The target was a TfoX N-terminal domain-containing protein.

Target sequence: MATSKEGKDFILEQTSLLDCVTARPMMGEYLLYNDGLLFGGIYDERLLVKIVPENEKYNMEEVIPYKGAKPMYHLEETWNRELVRDIILDTCKGLPINTKK

Starting binder, a nanobody (VHH) numbered sequentially along its chain: DVQLVESGGGLVQPGGSLRLSCAASGFTFDNYWMGWFRQAPGKEREFIGAILAGGGYVYYAVSEKGRFTISRDNSKNTLYLQMNSLRPEDTAVYYCAAVDEDDLGFDYDDEYDYWGQGTLVTVSS

This is the structural model for those sequences.
């Protein structure tokens, strides 16, 4: 399981309607932050977001990013940048405010 | 009050073995991923491995090649690090840390919520 730098760059491009999305390498995959708030990651070339009540309406498929992890939602329609923006914003609304990077 | 207390460090000869313990209190141990880190003099703190909550899955740093074993005993709220075939380059202060199971970044030290004070391991003849 791994995510190429090219795959990460492509997914970050699909988040371009948001100003502050960043990626952090993690064991061959990537963690994703919006303005410092960890909302998801890129696992095996797939954009995954944390499950919150606010993003259930998008009917995304649940996947487990790695053994022992809790399920996450797979954002399959990465070509739809408005949808990507809306999903990330709704995901962040459902997350507790914290000071982690 | 959350506390993590490492013990079991000390002086050991190259090739020797040592078991570190990390006693935890003040939080629901079963709901936390537990990690081991180490910091050698003059170096940045390095991830060794983590044992995830629930299923007991253990994830080791890529550089670790089977000399170290992480385990936990939830009935005693204790995390363990078994170190075998110790080398002088394993000399470091060893830290245990805890992060809520809802976090994703178990190999980054700035993602962990609680930290022990560390226990010194010295590997020298």
């Amino acid at each position: 399981m791994a995510t190429s730098k090219e795959g990460k760059d492509f997914i970050l491009e699909q988040t371009s309607l948001l100003d502050c999305v960043t990626a952090r390498p993690m064991m061959g995959e990537y963690l994703l932050y919006n303005d410092g708030l960890l909302f998801g990651g890129i696992y095996d070339e797939r954009l995954l977001v944390k499950i919150v009540p606010e993003n259930e309406k998008y009917n995304m498929e649940e996947v487990i990013p790695y053994k022992g992890a809790k399920p996450m939602y797979h954002l399959e329609e990465t070509w739809n940048r408005e949808l990507v923006r809306d999903i990330i914003l709704d995901t962040c609304k459902g997350l507790p405010i914290n000071t982690k990077k | 009050d959350v506390q993590l207390v490492e013990s079991g460090g000390g002086l050991v000869q190259p090739g020797g073995s040592l078991r570190l313990s990390c006693a935890a209190s003040g939080f629901t141990f079963d709901n936390y991923w537990m990690g081991w880190f180490r910091q050698a003099p003059g170096k940045e703190r390095e991830f060794i491995g983590a044992i995830l909550a629930g299923g007991g899955y253990v994830y080791y740093a890529v550089s670790e090649k089977g000399r170290f074993t992480i385990s936990r005993d939830n009935s005693k709220n204790t995390l363990y690090l078994q170190m075998n075939s110790l080398r002088p380059e394993d000399t470091a202060v060893y830290y245990c840390a805890a992060v809520d199971e809802d976090d994703l970044g178990f190999d980054y030290d700035d993602e962990y919520d609680y930290w022990g004070q560390g226990t010194l391991v010295t590997v020298s003849s």

All structures and changes in binding were predicted by computation, and none was measured.

## Design 1: Asp103→Asn and Asp107→Gly

Two mutations were made together in the binder's CDR3, where Asp103 had formed a salt bridge with target Lys100 and Asp107 had rested against target Met27. Versus the starting binder, which was the initial reference, the pair was predicted to bind better.

Asn103 only grazed target Leu38 and Lys50, and Gly107 lightly touched target Met26. Removing charge from a very acidic loop may have eased its approach to these largely nonpolar residues, but this comparison could not separate the two mutations. Both were carried into the new reference.

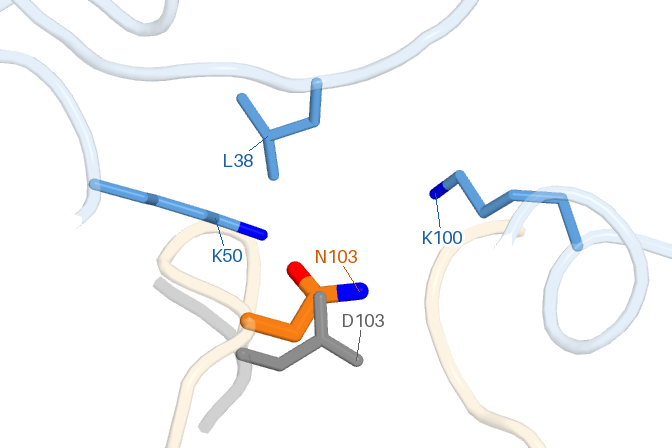
Asp103→Asn with target Leu38, Lys50 and Lys100, showing the old side chain in gray, the new one in orange and target residues in blue. Throughout, dashed lines are the polar contacts of just the one model drawn; the text goes by what most predictions agree on, which may be fewer bonds.

## Design 2: Asp110→Leu

Asp110 in CDR3 had formed a salt bridge with target Arg24. Asp110→Leu was expected to weaken the complex greatly.

The variant could not be placed on the target with confidence. Leucine cannot pair with arginine's positive charge, so loss of the salt bridge was a likely cause. Asp110 was retained.

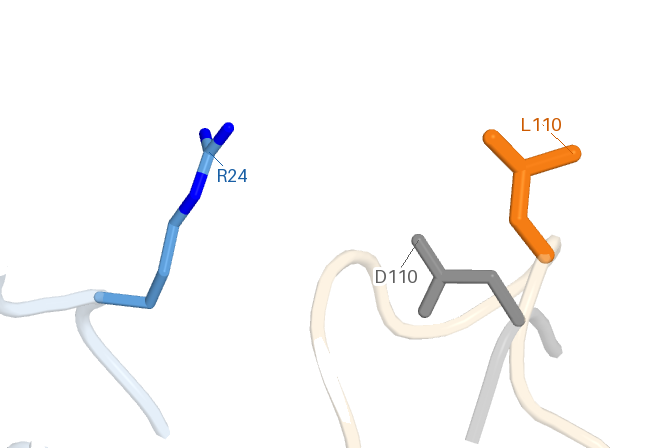
Asp110→Leu with target Arg24.

## Design 3: Trp33→His

Trp33 in the binder's CDR1 had lain against target Tyr66. Trp33→His was predicted to be strongly affinity-enhancing.

His33 made no consistent contact with the target, so the contacts did not explain the gain. One possibility was that the smaller ring left neighbouring binder residues more room to settle around target Tyr66. This design became the reference.

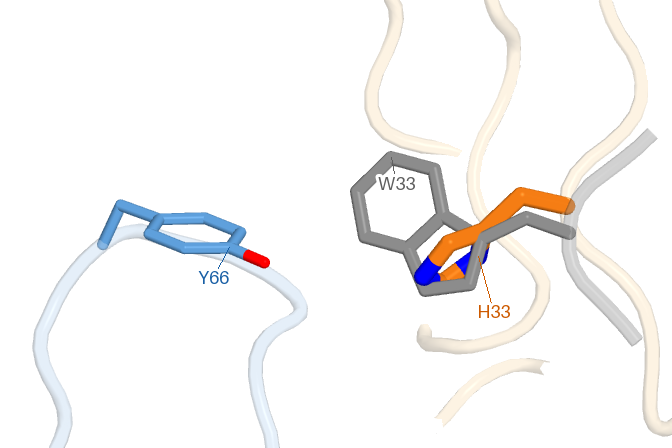
Trp33→His with target Tyr66.

## Design 4: Phe106→Leu

Phe106 in CDR3 had nestled among target Met26, Met27 and Tyr66. Against the reference, Phe106→Leu lost by a wide margin on predicted binding.

Leu106 still reached target Met27 and Tyr66, but no longer Met26. A broad aromatic ring suits both methionine and tyrosine neighbours, and the smaller, branched leucine probably could not span the patch. Phe106 was kept.

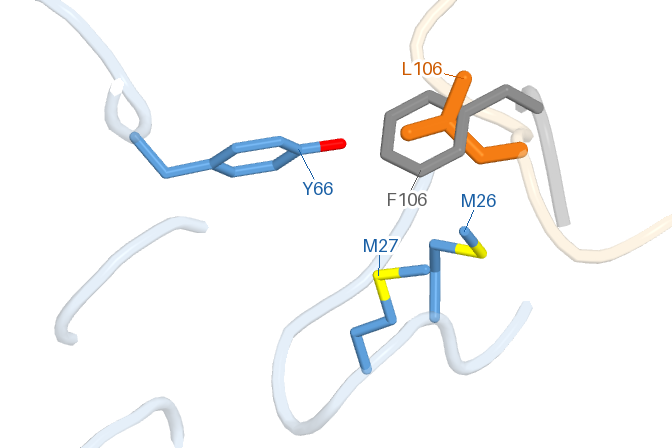
Phe106→Leu with target Met26, Met27 and Tyr66.

## Design 5: Tyr112→Glu

Tyr112 in CDR3 had made only glancing contact with target Lys101. In comparison to the reference, the binder carrying Tyr112→Glu showed a large loss of computed affinity.

No reliable binding geometry emerged, and so slight an original contact did not account for the loss. The tyrosine may instead have supported the conformation of CDR3 from within the binder. The mutation was discarded.

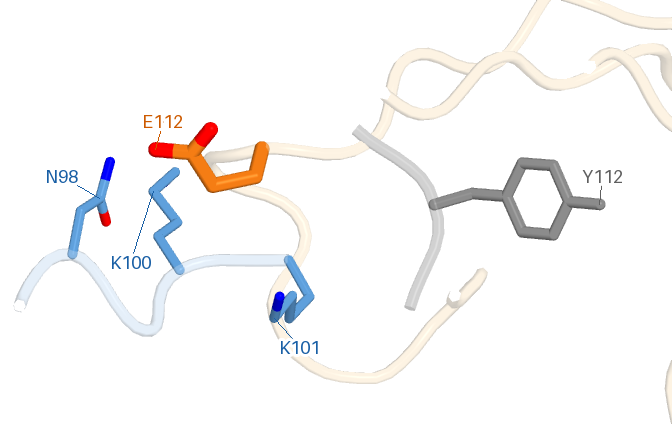
Tyr112→Glu, with the variant laid onto the reference's pose, beside target Asn98, Lys100 and Lys101.

## Design 6: Gly105→Asp and Gly107→Ser

Two CDR3 glycines received side chains. Gly105 had brushed target Met26, Leu31 and Leu38, and Gly107 had just reached Met26. Versus the reference, the double mutant was predicted to bind far worse.

Asp105 formed a salt bridge with target Arg24 and touched Leu31, Ser107 met target Met27, and binder Leu104 gained a backbone hydrogen bond to target Tyr66. However, Leu104 no longer packed against that tyrosine, binder Phe47 left target Met27, and binder Asp102 lost its backbone hydrogen bond to target Lys50. These scattered changes suggested an unfavourable shift of the loop, although neither mutation could be singled out from this design. Neither was kept.

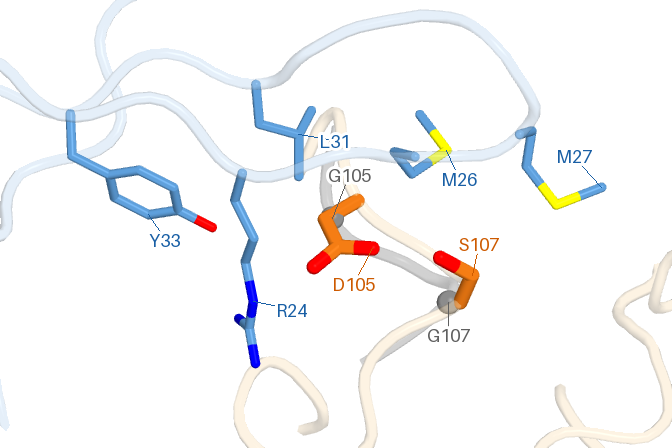
Gly105→Asp and Gly107→Ser with target Arg24, Met26, Met27, Leu31 and Tyr33.

## Design 7: Leu52→Met

Leu52 in CDR2 had sat against target Tyr66 and Gly68. Leu52→Met was expected to leave the strength of the complex about unchanged.

Met52 touched the same residues, suggesting that either medium-sized hydrophobic side chain could cover this part of the target loop. The reference kept Leu52.

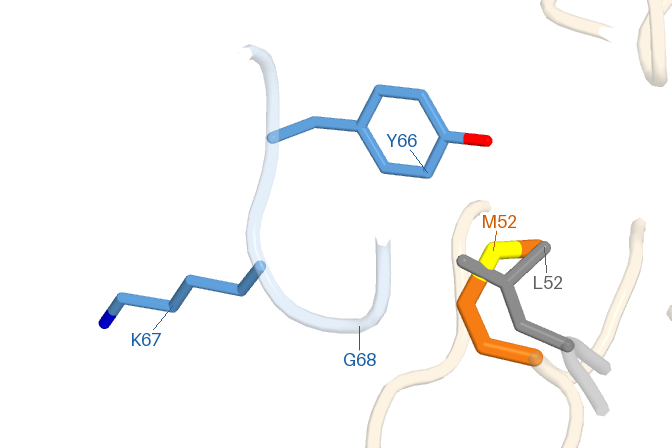
Leu52→Met with target Tyr66, Lys67 and Gly68.

## Design 8: Asn103→Asp

This mutation restored the starting residue at binder position 103, where asparagine had only skimmed target Leu38. Asn103→Asp was predicted to be essentially affinity-neutral.

Asp103 formed a salt bridge with target Lys101, which may have been worth little because chain ends tend to be mobile and well solvated. The tie pointed to Asp107→Gly as the likelier source of the gain in design 1, although the background now also included His33. Asn103 stayed.

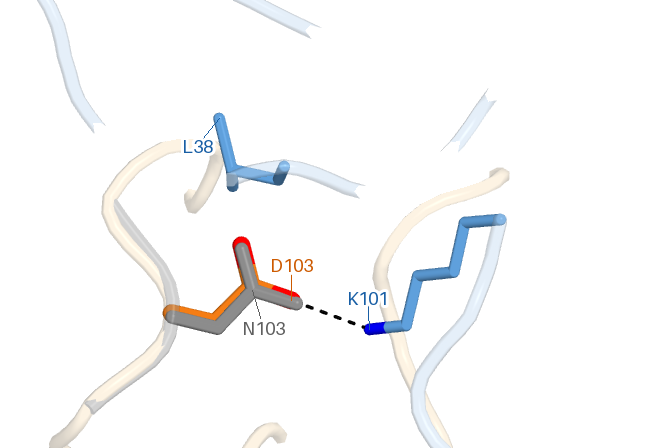
Asn103→Asp with target Leu38 and Lys101.

## Design 9: Gly105→Asp

Binder Gly105, which had lightly touched target Met26, Leu31 and Leu38, was now mutated alone. Against the reference, Gly105→Asp lost heavily on modelled binding.

Asp105 pressed against target Leu31 and Leu38 and hydrogen-bonded to target Tyr33, while binder Glu111 lost both its hydrogen bond and its packing with that tyrosine. The side chain probably crowded a tight, largely nonpolar space and displaced an existing interaction. The mutation was thus sufficient for a large predicted loss without Gly107→Ser, and it was not retained.

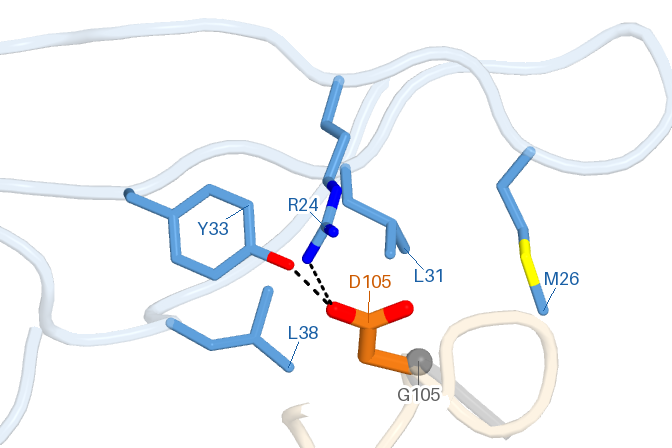
Gly105→Asp with target Arg24, Met26, Leu31, Tyr33 and Leu38.

## Design 10: Gly55→Ser

Gly55 in CDR2 had made no persistent contact with the target. In comparison to the reference, the binder carrying Gly55→Ser showed a gain in predicted affinity.

Ser55 rested on target Gly68 and hydrogen-bonded to its backbone. Meanwhile, binder Tyr57 lost contact with Gly68, and binder Glu101 stopped packing against target Lys70. The hydrogen bond may have contributed, but replacing a flexible glycine could also have steadied CDR2. This design became the reference.

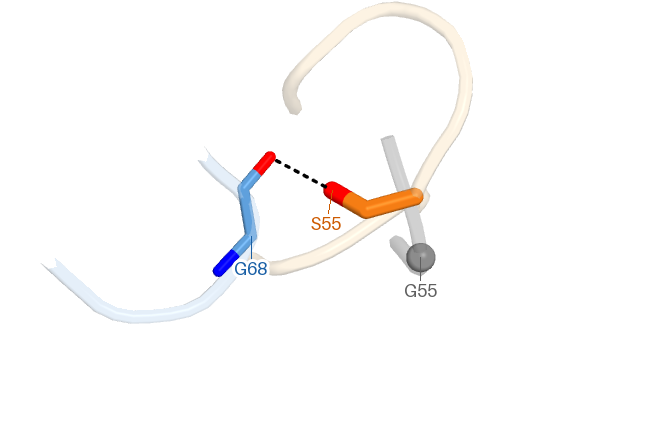
Gly55→Ser with target Gly68.

## Design 11: Leu104→Lys

Leu104 in CDR3 had tucked against target Gly40, Lys50 and Met72. Versus the reference, Leu104→Lys was predicted to bind much worse.

The modelled complex was too uncertain to assign new contacts. The site appeared to suit a compact nonpolar group, whereas lysine would have brought a longer chain and a positive charge close to target Lys50. Leu104 was retained.

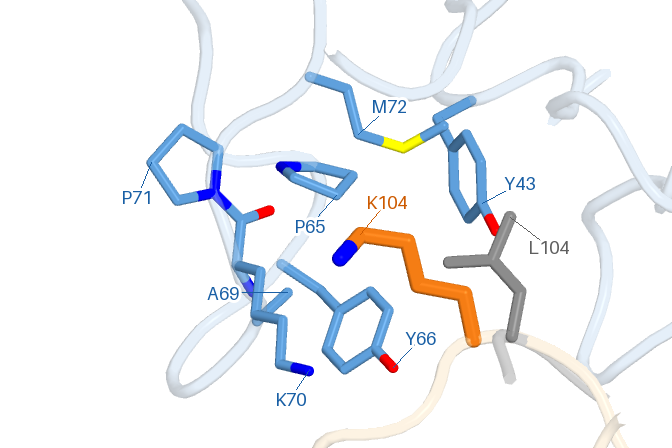
Leu104→Lys with target residues including Tyr43, Tyr66, Lys70 and Met72.

## Design 12: Tyr112→His

In the current reference, binder Tyr112 had no stable contact with the target. Tyr112→His was expected to weaken the complex substantially.

The variant had no dependable placement, and direct contacts again offered no explanation. Since histidine fared poorly as glutamate had, added negative charge was unlikely to be the whole problem. A structural role for the tyrosine fitted both results, and it was kept.

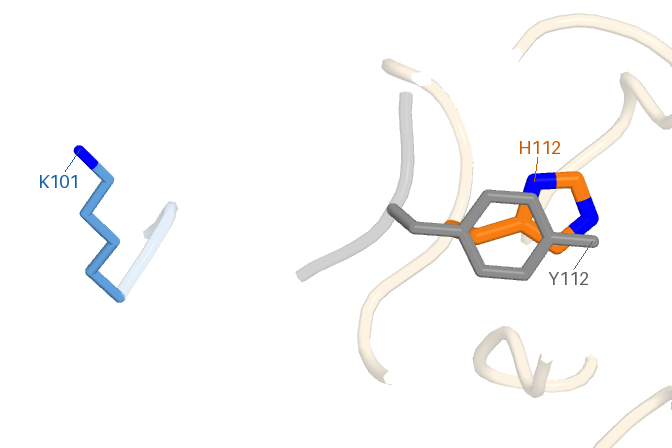
Tyr112→His with target Lys101.

## Design 13: Gly105→Glu

Glutamate replaced binder Gly105, which had lain just within reach of target Met26, Leu31 and Leu38. The prediction classed Gly105→Glu as strongly affinity-reducing.

No trustworthy arrangement of the two proteins was obtained. Lengthening the acidic side chain apparently did not relieve the problem seen with aspartate, consistent with a shortage of room. The reference was unchanged.

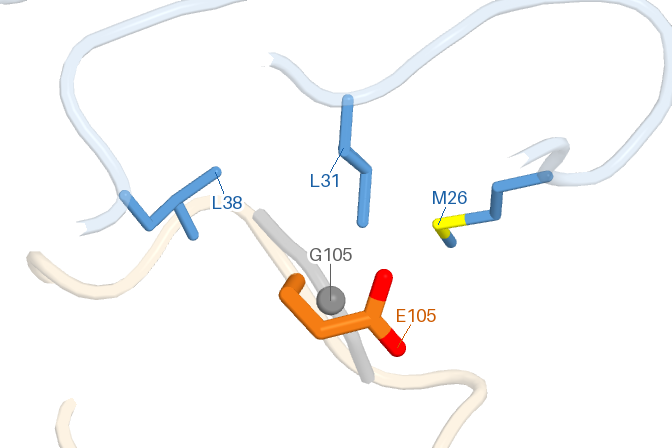
Gly105→Glu with target Met26, Leu31 and Leu38.

## Design 14: Ser55→Gln

Binder Ser55 had touched target Gly68 and hydrogen-bonded to its backbone. Against the reference, Ser55→Gln roughly tied on predicted binding.

Gln55 did not consistently reach the target, but binder Leu52, Tyr57 and Glu101 regained packing against target Tyr66, Gly68 and Lys70, respectively. The serine's hydrogen bond therefore seemed dispensable. Either the recovered contacts compensated for it, or much of the benefit at this position came simply from replacing glycine. Ser55 remained in the reference.

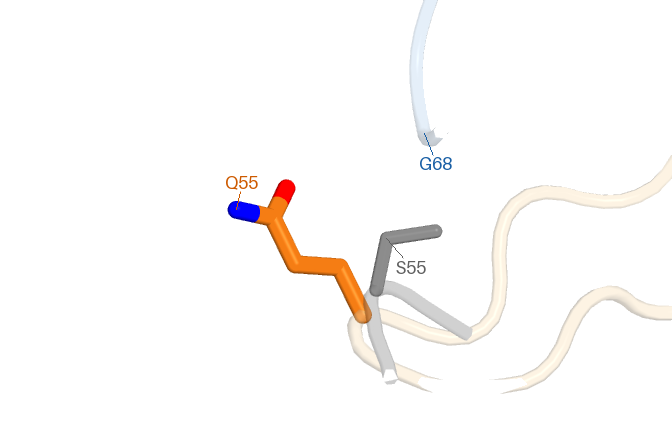
Ser55→Gln with target Gly68.

## Design 15: Leu104→Phe

An aromatic side chain replaced binder Leu104, which had fitted against target Gly40, Lys50 and Met72. In comparison to the reference, the binder carrying Leu104→Phe showed a steep loss of predicted affinity.

Phe104 kept those contacts and also reached target Leu31, Leu38, Tyr43 and Tyr66. Touching more residues did not imply a better fit, as the rigid ring may have been too bulky to seat without straining the loop. Together with the lysine result, this suggested that size and shape mattered here as well as hydrophobicity. Leu104 was kept.

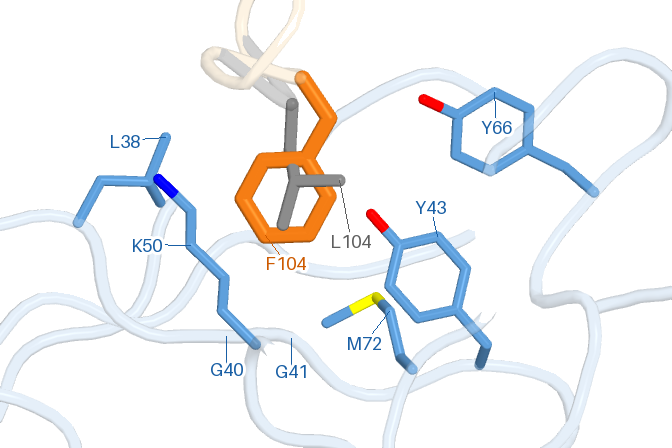
Leu104→Phe with target Leu38, Gly40, Gly41, Tyr43, Lys50, Tyr66 and Met72.

## Design 16: Phe106→Trp

Binder Phe106 had covered target Met26, Met27 and Tyr66. Versus the reference, Phe106→Trp was predicted to bind about equally well.

Trp106 covered the same patch and added a hydrogen bond to target Tyr66, while the binder's framework residue Phe47 lost contact with target Met27. These changes may have cancelled out. Unlike leucine, both aromatic residues reached Met26, supporting the idea that this position needed a broad ring. Phe106 stayed in place.

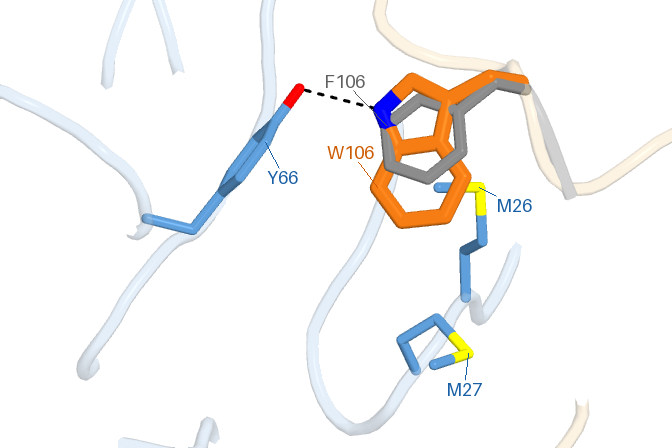
Phe106→Trp with target Met26, Met27 and Tyr66.

## Design 17: Gly105→Asn

An uncharged amide side chain was introduced at binder Gly105, which had grazed target Met26, Leu31 and Leu38. Gly105→Asn was expected to weaken the complex severely.

The binding geometry was left unresolved. Because neutral asparagine fared poorly like both acids, charge alone could not explain the pattern. Limited space, or a backbone conformation that favoured glycine, was more plausible, although no nonpolar replacement was tested. Gly105 was retained.

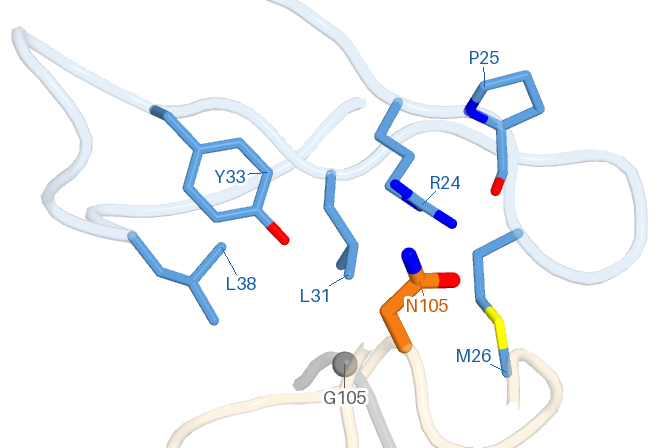
Gly105→Asn with target Arg24, Pro25, Met26, Leu31, Tyr33 and Leu38.

## Sequence and interface preferences

The best design overall was design 10, which carried Trp33→His, Gly55→Ser, Asp103→Asn and Asp107→Gly and was predicted to bind far better than the starting nanobody.

Final sequence: DVQLVESGGGLVQPGGSLRLSCAASGFTFDNYHMGWFRQAPGKEREFIGAILAGSGYVYYAVSEKGRFTISRDNSKNTLYLQMNSLRPEDTAVYYCAAVDEDNLGFGYDDEYDYWGQGTLVTVSS

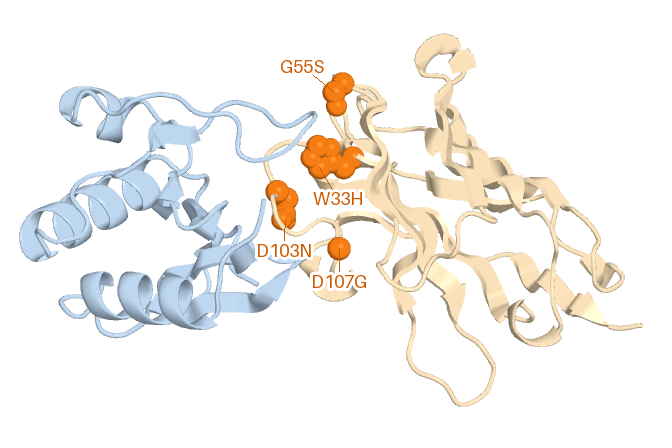
The whole final complex, with the target in pale blue, the binder in pale orange and the side chains that differ from the start as orange spheres.

The final interface was modelled with confidence and was carried mainly by CDR3. Binder Leu104 and Phe106 provided nonpolar packing, as did Tyr108, which lay across target Arg24, Pro25, Met26 and Leu31 and hydrogen-bonded to the Pro25 backbone. Acidic residues flanked them: binder Glu101 and Asp102 paired with target Lys70, and binder Asp110 and Glu111 with target Arg24. In CDR2, Leu52, Ser55, Tyr57 and Tyr59 covered the target loop from Tyr66 to Gly68.

The predictions favoured a binder with a compact aliphatic leucine at 104, glycine at 105, a broad aromatic ring at 106 and an acid at 110 facing target Arg24. They also favoured tyrosine at 112, histidine over tryptophan at 33 and probably glycine over aspartate at 107, although these residues made little or no target contact. There was more freedom at 52 (leucine or methionine), 55 (serine or glutamine) and 103 (asparagine or aspartate). The changes they disfavoured were charge or extra bulk at 104, acidic or amide side chains at 105, a smaller aliphatic residue at 106, and loss of either the acid at 110 or the tyrosine at 112.